# Variants of a minibinder against CTP synthase

The target was CTP synthase from Actinomycetes, possibly a single domain of it.

Target sequence: MNEDIEGYENSLELALFREYRDVIGLFKYVVETERRFYLCNQVDVQARPVGGDVYFELKLTDAWVWDIYRSSRFVRSVHVVTFKDVNVEELSKPELNIP

Starting binder: QKVETFKAKTFDEIKKLAIEEAKEAKKENPNIKSEITILKKGDNYFAIVVEQDEDDEDYVIVDIDKNGDDTLVYEFVYGENQ

The predicted pose of the binder on its target:
């Protein structure tokens, strides 16, 4: 019983990783929050006030969300709100080391 | 899609602010639904109101961290017709 459940969940995770490998080349940025991993082609990060406190709003455009439970991981717009730090990295295109 | 945020000292006040925002959004556009999330952080309450057209297939994800000093205290969808 446990091996059947673990086997099924492992196959879903493997499929998600394969999808990620297949799609990562379509995107310019990686965005990480404490809860989620995103790929996207546009990202806007703003620190916003709310009373005397500060939170972050991110707007991700043309995005892909690492979420095994979503039926579609491609999302045109993702609006993220968090009171924790975020990490945004630009993905390198294949670069020629010689011009 | 539109995100409005509020801060208040009590749950009753933050809930009132969030509901009033959701009602105003619905009045301006009857196709809007508003996802209301209220969290408590320290001595304060924060409301996050995500306003989205019911027909819009774009997604808005509120990424709320439930670790540390944040506590989710209320979730509600205002104006959903289902």
């Amino acid at each position: 019983m446990n091996e059947d459940i673990e086997g099924y969940e492992n196959s879903l995770e493997l499929a998600l990783f394969r999808e990620y490998r297949d799609v990562i080349g379509l995107f310019k940025y990686v965005v990480e929050t404490e809860r989620r991993f995103y790929l996207c082609n546009q990202v806007d990060v703003q620190a916003r006030p709310v009373g005397g406190d500060v939170y972050f709003e991110l707007k991700l455009t043309d995005a892909w969300v690492w979420d095994i439970y979503r039926s579609s991981r491609f999302v045109r717009s993702v609006h993220v709100v968090t009171f924790k730090d975020v990490n945004v990295e630009e993905l390198s295109k294949p670069e020629l080391n010689i011009p | 899609q539109k995100v409005e945020t509020f801060k208040a000292k009590t749950f009753d006040e933050i809930k009132k602010l969030a509901i009033e925002e959701a009602k105003e959004a619905k009045k301006e556009n009857p196709n809007i639904k508003s996802e209301i999330t209220i969290l408590k952080k320290g001595d304060n309450y924060f409301a996050i109101v995500v306003e989205q057209d019911e027909d819009d297939e774009d997604y808005v994800i509120v990424d709320i961290d439930k670790n540390g000093d944040d506590t989710l205290v209320y979730e509600f969808v205002y104006g959903e017709n289902q």

All structures and changes in binding described here were predicted by computation, and none was measured.

## Y to V at position 59

Y59, in the binder's fourth strand, rested against target R70 and V75. Predicted binding improved after its mutation to valine, and this variant became the best design so far.

V59 kept the V75 contact, gave up R70, and formed backbone hydrogen bonds with target S77 and H79. Valine's β-branched side chain favors an extended backbone, which probably helped the binder's strand pair with the target's.

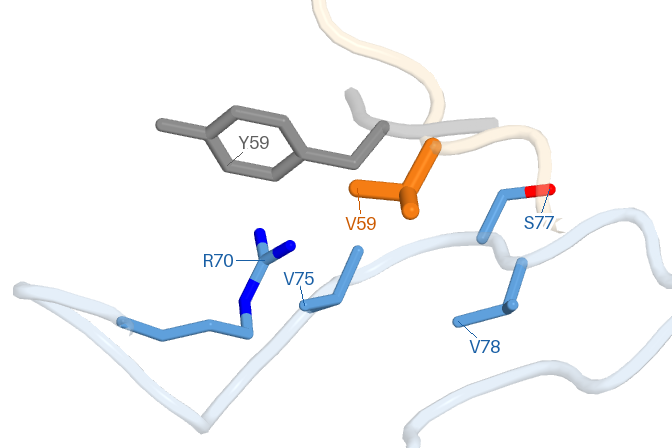
Y to V at position 59, with the old side chain in gray, the new one in orange, and target R70, V75, S77 and V78 in blue. The close-ups each come from a single predicted structure, whose polar contacts are dashed; only those that persist from model to model count as bonds in the text.

## K to I at position 7

K7, in the binder's first strand, touched target V50 and formed a salt bridge with target D53. In the isoleucine variant, the modelled association was weaker than in the best design so far, so lysine stayed.

I7 still reached V50 but had no charge to offer D53. The pose also shifted, rearranging other contacts and separating binder F46 from D53. Losing the salt bridge was a likely cause.

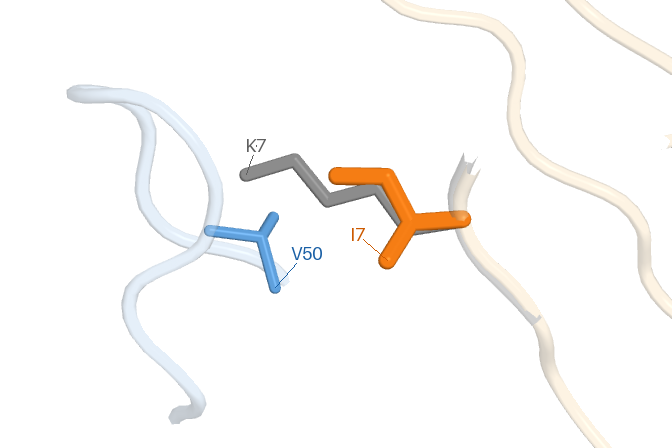
K to I at position 7 beside target V50, with the old binder superimposed on the new pose.

## V to P at position 62

V62, in the binder's fourth strand, only grazed target V81. The proline variant was predicted to perform far worse than the best design so far and was dropped.

No reliable pose emerged. Proline restricts the backbone and lacks an amide hydrogen, so it may have distorted the strand that paired with the target.

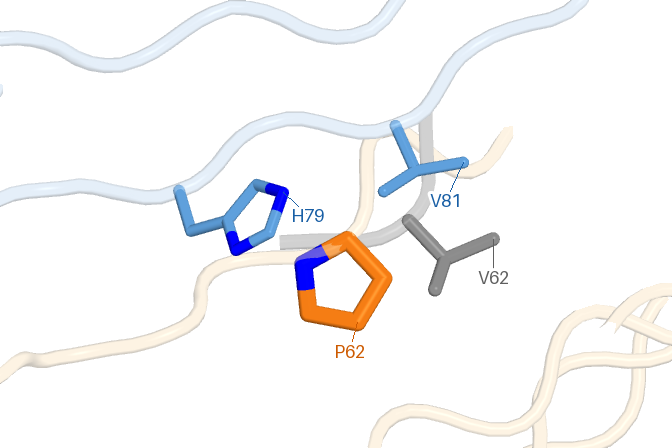
V to P at position 62, with target H79 and V81.

## D to A at position 70

The binder's loop residue D70 made marginal contact with target F83 and K84. Alanine left the computed hold on the target much looser, and aspartate was retained.

The variant could not be placed with confidence. D70 may have supported its loop or been attracted to K84, but such faint contacts did not explain so large a loss.

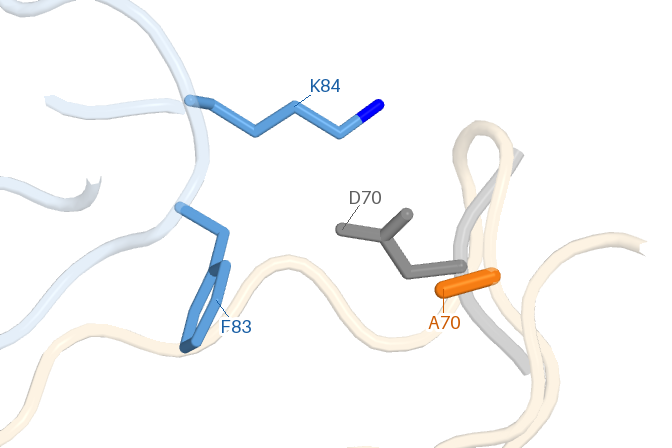
D to A at position 70, overlaid on the earlier pose, with target F83 and K84.

## F to V at position 46

F46, in the binder's third strand, lay against target V50, D53 and F83. The valine variant's predicted affinity declined relative to the best design so far, and it was set aside.

Its pose was uncertain. Valine, though also hydrophobic, was probably too short to span the patch that the aromatic ring had covered.

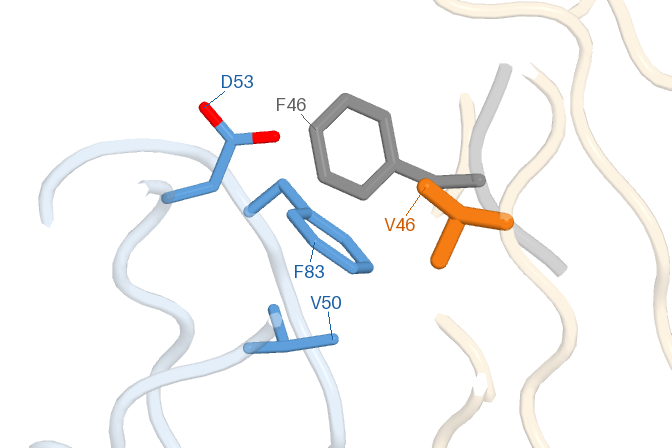
F to V at position 46, with target V50, D53 and F83.

## L to Y at position 39

L39, in the binder's second strand, leaned on target F83. The predicted effect of tyrosine on binding was strongly negative, so leucine remained.

There was no dependable model of the new contacts. A larger, stiffer ring tipped with a hydroxyl may have fitted poorly in the space leucine occupied.

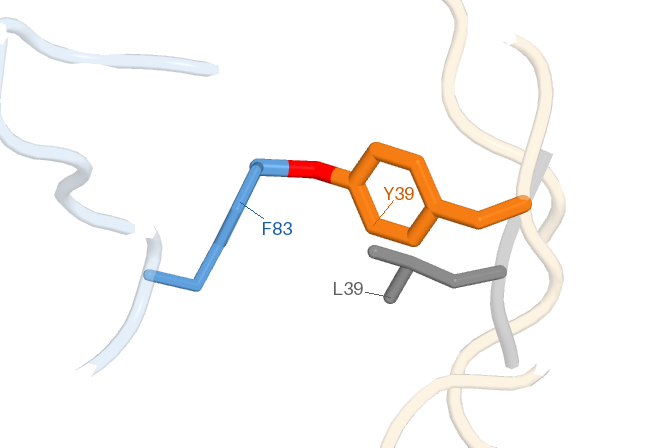
L to Y at position 39, beside target F83.

## D to N at position 69

D69, in a binder loop, just brushed target K84. Computed binding was essentially unchanged after mutation to asparagine, which was not adopted.

N69 had no lasting contact with the target, and the result suggested that the charge at this position contributed little.

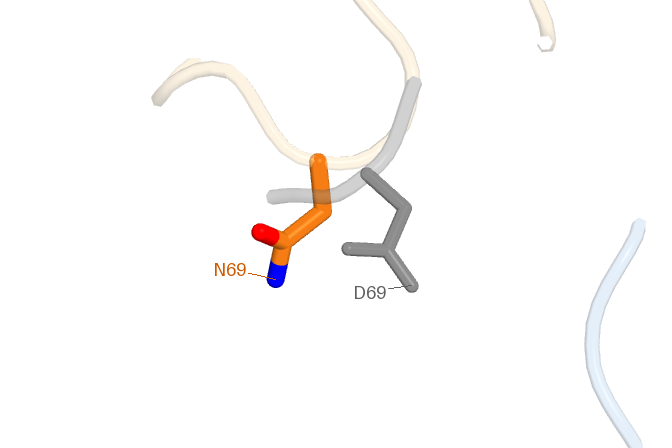
D to N at position 69, with the old binder superimposed on the new pose and no target residue near enough to draw.

## D to N at position 63

The binder's loop residue D63 nestled against target T33, R35 and T82. It hydrogen-bonded to T33 and to the backbone of target E34 and R35, while its own backbone paired with target V81. In the asparagine variant, predicted binding was far weaker than in the best design so far, and D63 stayed.

No trustworthy pose was obtained. Asparagine replaces one acceptor oxygen with a donor group, which plausibly suited the target loop's backbone amides less well than a carboxylate did.

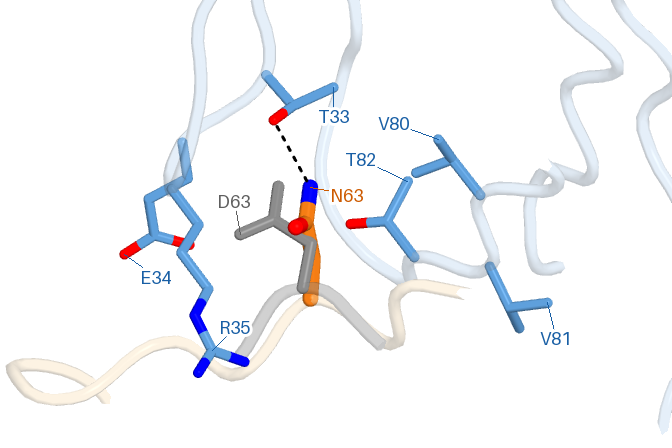
D to N at position 63, with target T33, E34, R35, V81 and T82.

## T to V at position 5

T5, in the binder's first strand, sat against target V50 and Y55. The valine variant performed better in the predictions and became the best design so far.

V5 kept both partners, and binder D63 gained a backbone hydrogen bond to target T82. Exchanging a hydroxyl for a methyl preserved the side chain's shape and probably matched this largely nonpolar patch better.

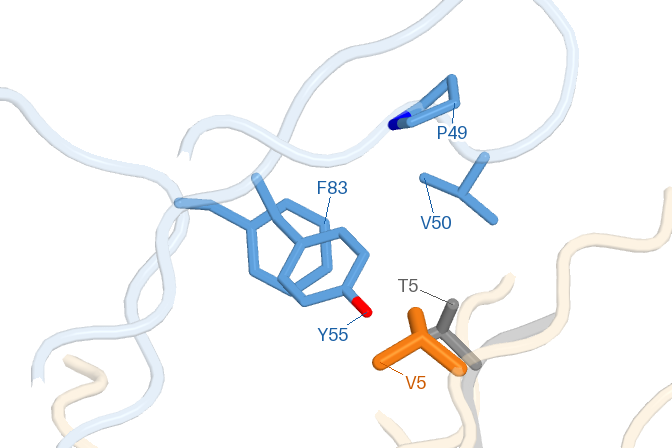
T to V at position 5, with target P49, V50, Y55 and F83.

## D to S at position 65

D65, in a binder loop, lay near the similarly charged target E34. Serine left the modelled hold on the target about as it was and was not carried forward.

S65 made only light contact with target E34 and R35. Removing an apparent repulsion brought no clear benefit, perhaps because aspartate had also been drawn toward the positive R35.

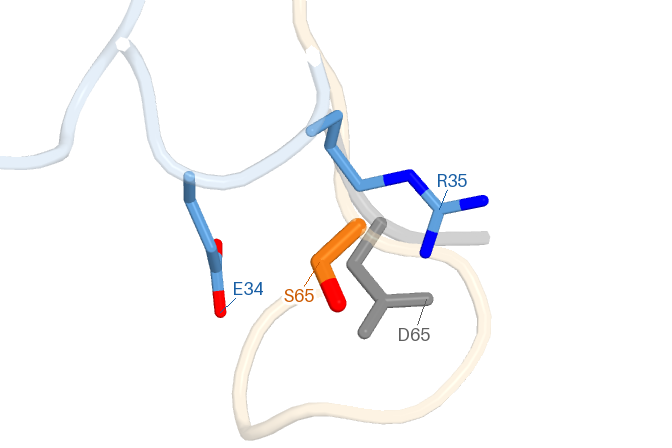
D to S at position 65, with target E34 and R35.

## Q to P at position 1

Q1, at the binder's N terminus, hydrogen-bonded to target H79. The proline variant's computed affinity improved over the best design so far, and the mutation was kept.

P1 rested against H79 without that hydrogen bond. A compact ring may have been worth more than an exposed bond from a flexible side chain, and at the terminus proline had no strand to interrupt.

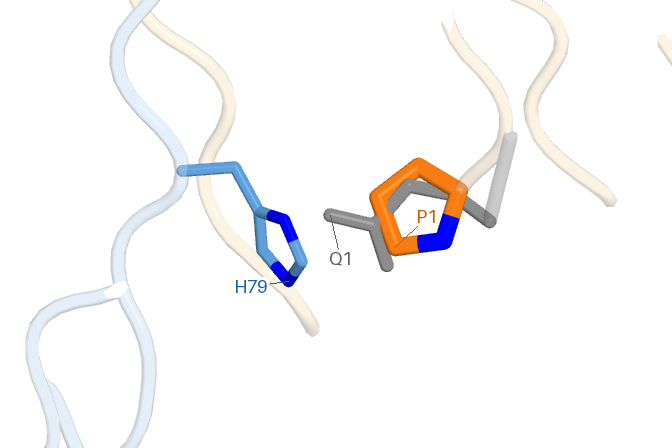
Q to P at position 1, beside target H79.

## V to L at position 62

Binder V62 still scarcely reached target V81. The predicted effect of leucine on binding was positive, making this variant the best design so far.

L62 packed against V81. Elsewhere, binder V5 gained contact with target F83, binder D58 with target S77, and binder D63 hydrogen-bonded to the backbone of target E34. Leucine's extra length likely closed a gap while, unlike proline, preserving the strand.

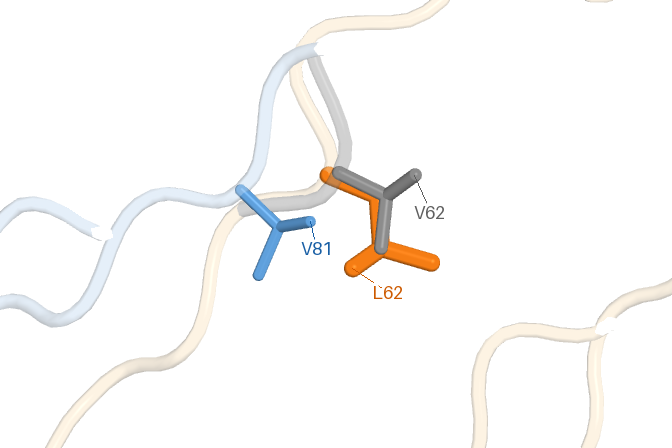
V to L at position 62, beside target V81.

## V to H at position 3

V3, in the binder's first strand, contacted target E57 and V81. Predicted binding was greatly reduced after mutation to histidine, so valine stayed.

H3 kept both contacts and even added a hydrogen bond to E57. However, binder V5 lost target F83, binder D65 lost its packing with target R35, and binder K41 approached the like charge of target K84. The bulkier, polar ring may have unsettled the wider interface.

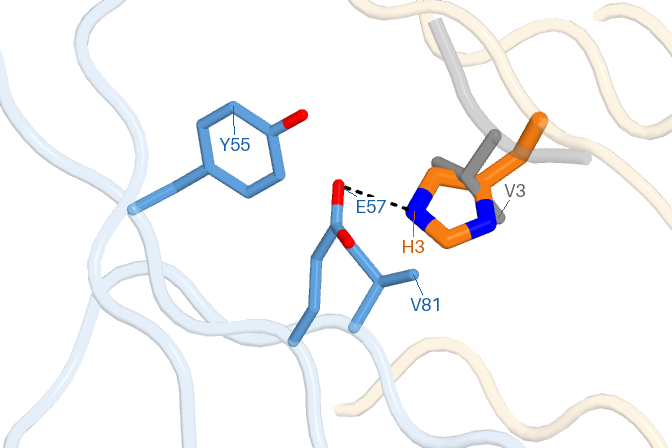
V to H at position 3, with target Y55, E57 and V81.

## D to N at position 63, alongside P1, V5 and L62

In the updated binder, D63 hydrogen-bonded to target T82 as well as to T33 and the E34 and R35 backbone, though it sat near the negative charge of E34. With asparagine, the modelled association was weaker than in the best design so far, and the variant was dropped.

N63 kept its bonds to target V81 and T82 but lost those to the T33 to R35 loop, and binder V5 lost target F83. This supported the inference that the carboxylate anchored that loop, outweighing any repulsion.

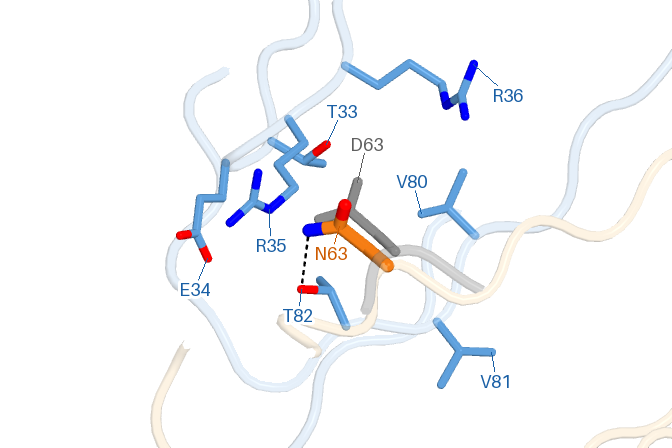
D to N at position 63, with target T33 to R36 and V80 to T82.

## T to S at position 10

T10, in a binder loop, had no persistent contact with the target. The serine variant was predicted to perform on par with the best design so far, and threonine was retained.

S10 also stayed clear of the target, so the missing methyl group probably mattered little.

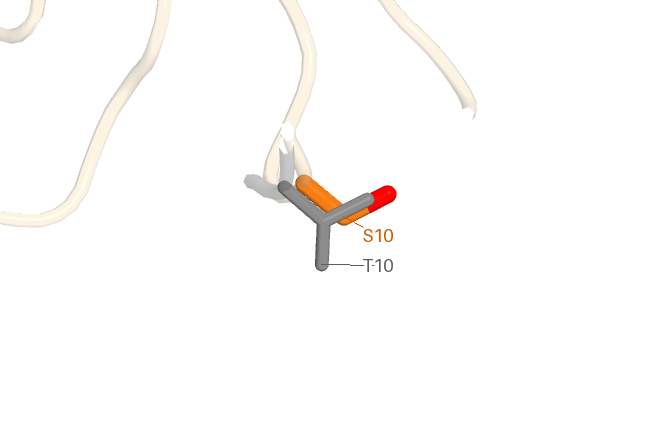
T to S at position 10, with no target residue near enough to draw.

## D to P at position 63

Binder D63 linked the target's T33 to R35 loop with its strand residues V81 and T82 through hydrogen bonds. Proline left the predicted hold far looser than in the best design so far and was not kept.

P63 touched target T33, E34, R35, V80 and T82, and binder L39 and I61 gained contacts with target F83 and V65, respectively. Yet every hydrogen bond at position 63 vanished, including the backbone pairing. Packing apparently could not replace that polar network.

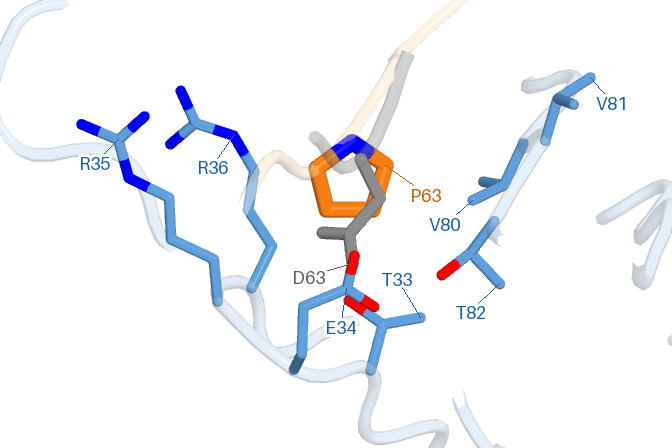
D to P at position 63, with target T33 to R36 and V80 to T82.

## The final design

The best design overall combined Q to P at position 1, T to V at position 5, Y to V at position 59 and V to L at position 62. Its predicted binding was far better than the starting binder's, and its interface was modelled with confidence.

Final sequence: PKVEVFKAKTFDEIKKLAIEEAKEAKKENPNIKSEITILKKGDNYFAIVVEQDEDDEDVVILDIDKNGDDTLVYEFVYGENQ

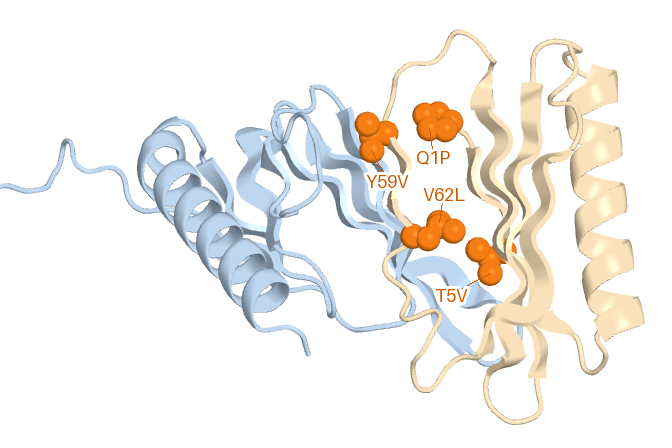
The final complex, with the target in pale blue, the binder in pale orange, and side chains that differ from the start as orange spheres.

## What this target wants from a binder

The predictions favored a binder that paired its backbone with target S77, H79 and V81, here through binder positions 59, 61 and 63. Valine suited position 59, and the longer leucine suited 62. Position 63 favored aspartate, which hydrogen-bonded to the target's T33 to R35 loop where neither asparagine nor proline was seen to.

Beside this pairing, the models favored nonpolar cover for target V50, Y55, V81 and F83: compact valines at binder positions 3 and 5, an aromatic ring at 46, and the unvaried isoleucine at 48. At the edges, they preferred a lysine at binder position 7 facing target D53 and a proline at position 1 against target H79.

In the binder, the predictions argued against proline at 62 or 63, histidine at 3, tyrosine at 39, the smaller valine at 46, and removing the charge at 7 or 63. They also favored keeping aspartate at 70, for reasons the contacts left unclear. The mild loop mutations at 10, 65 and 69 made little predicted difference.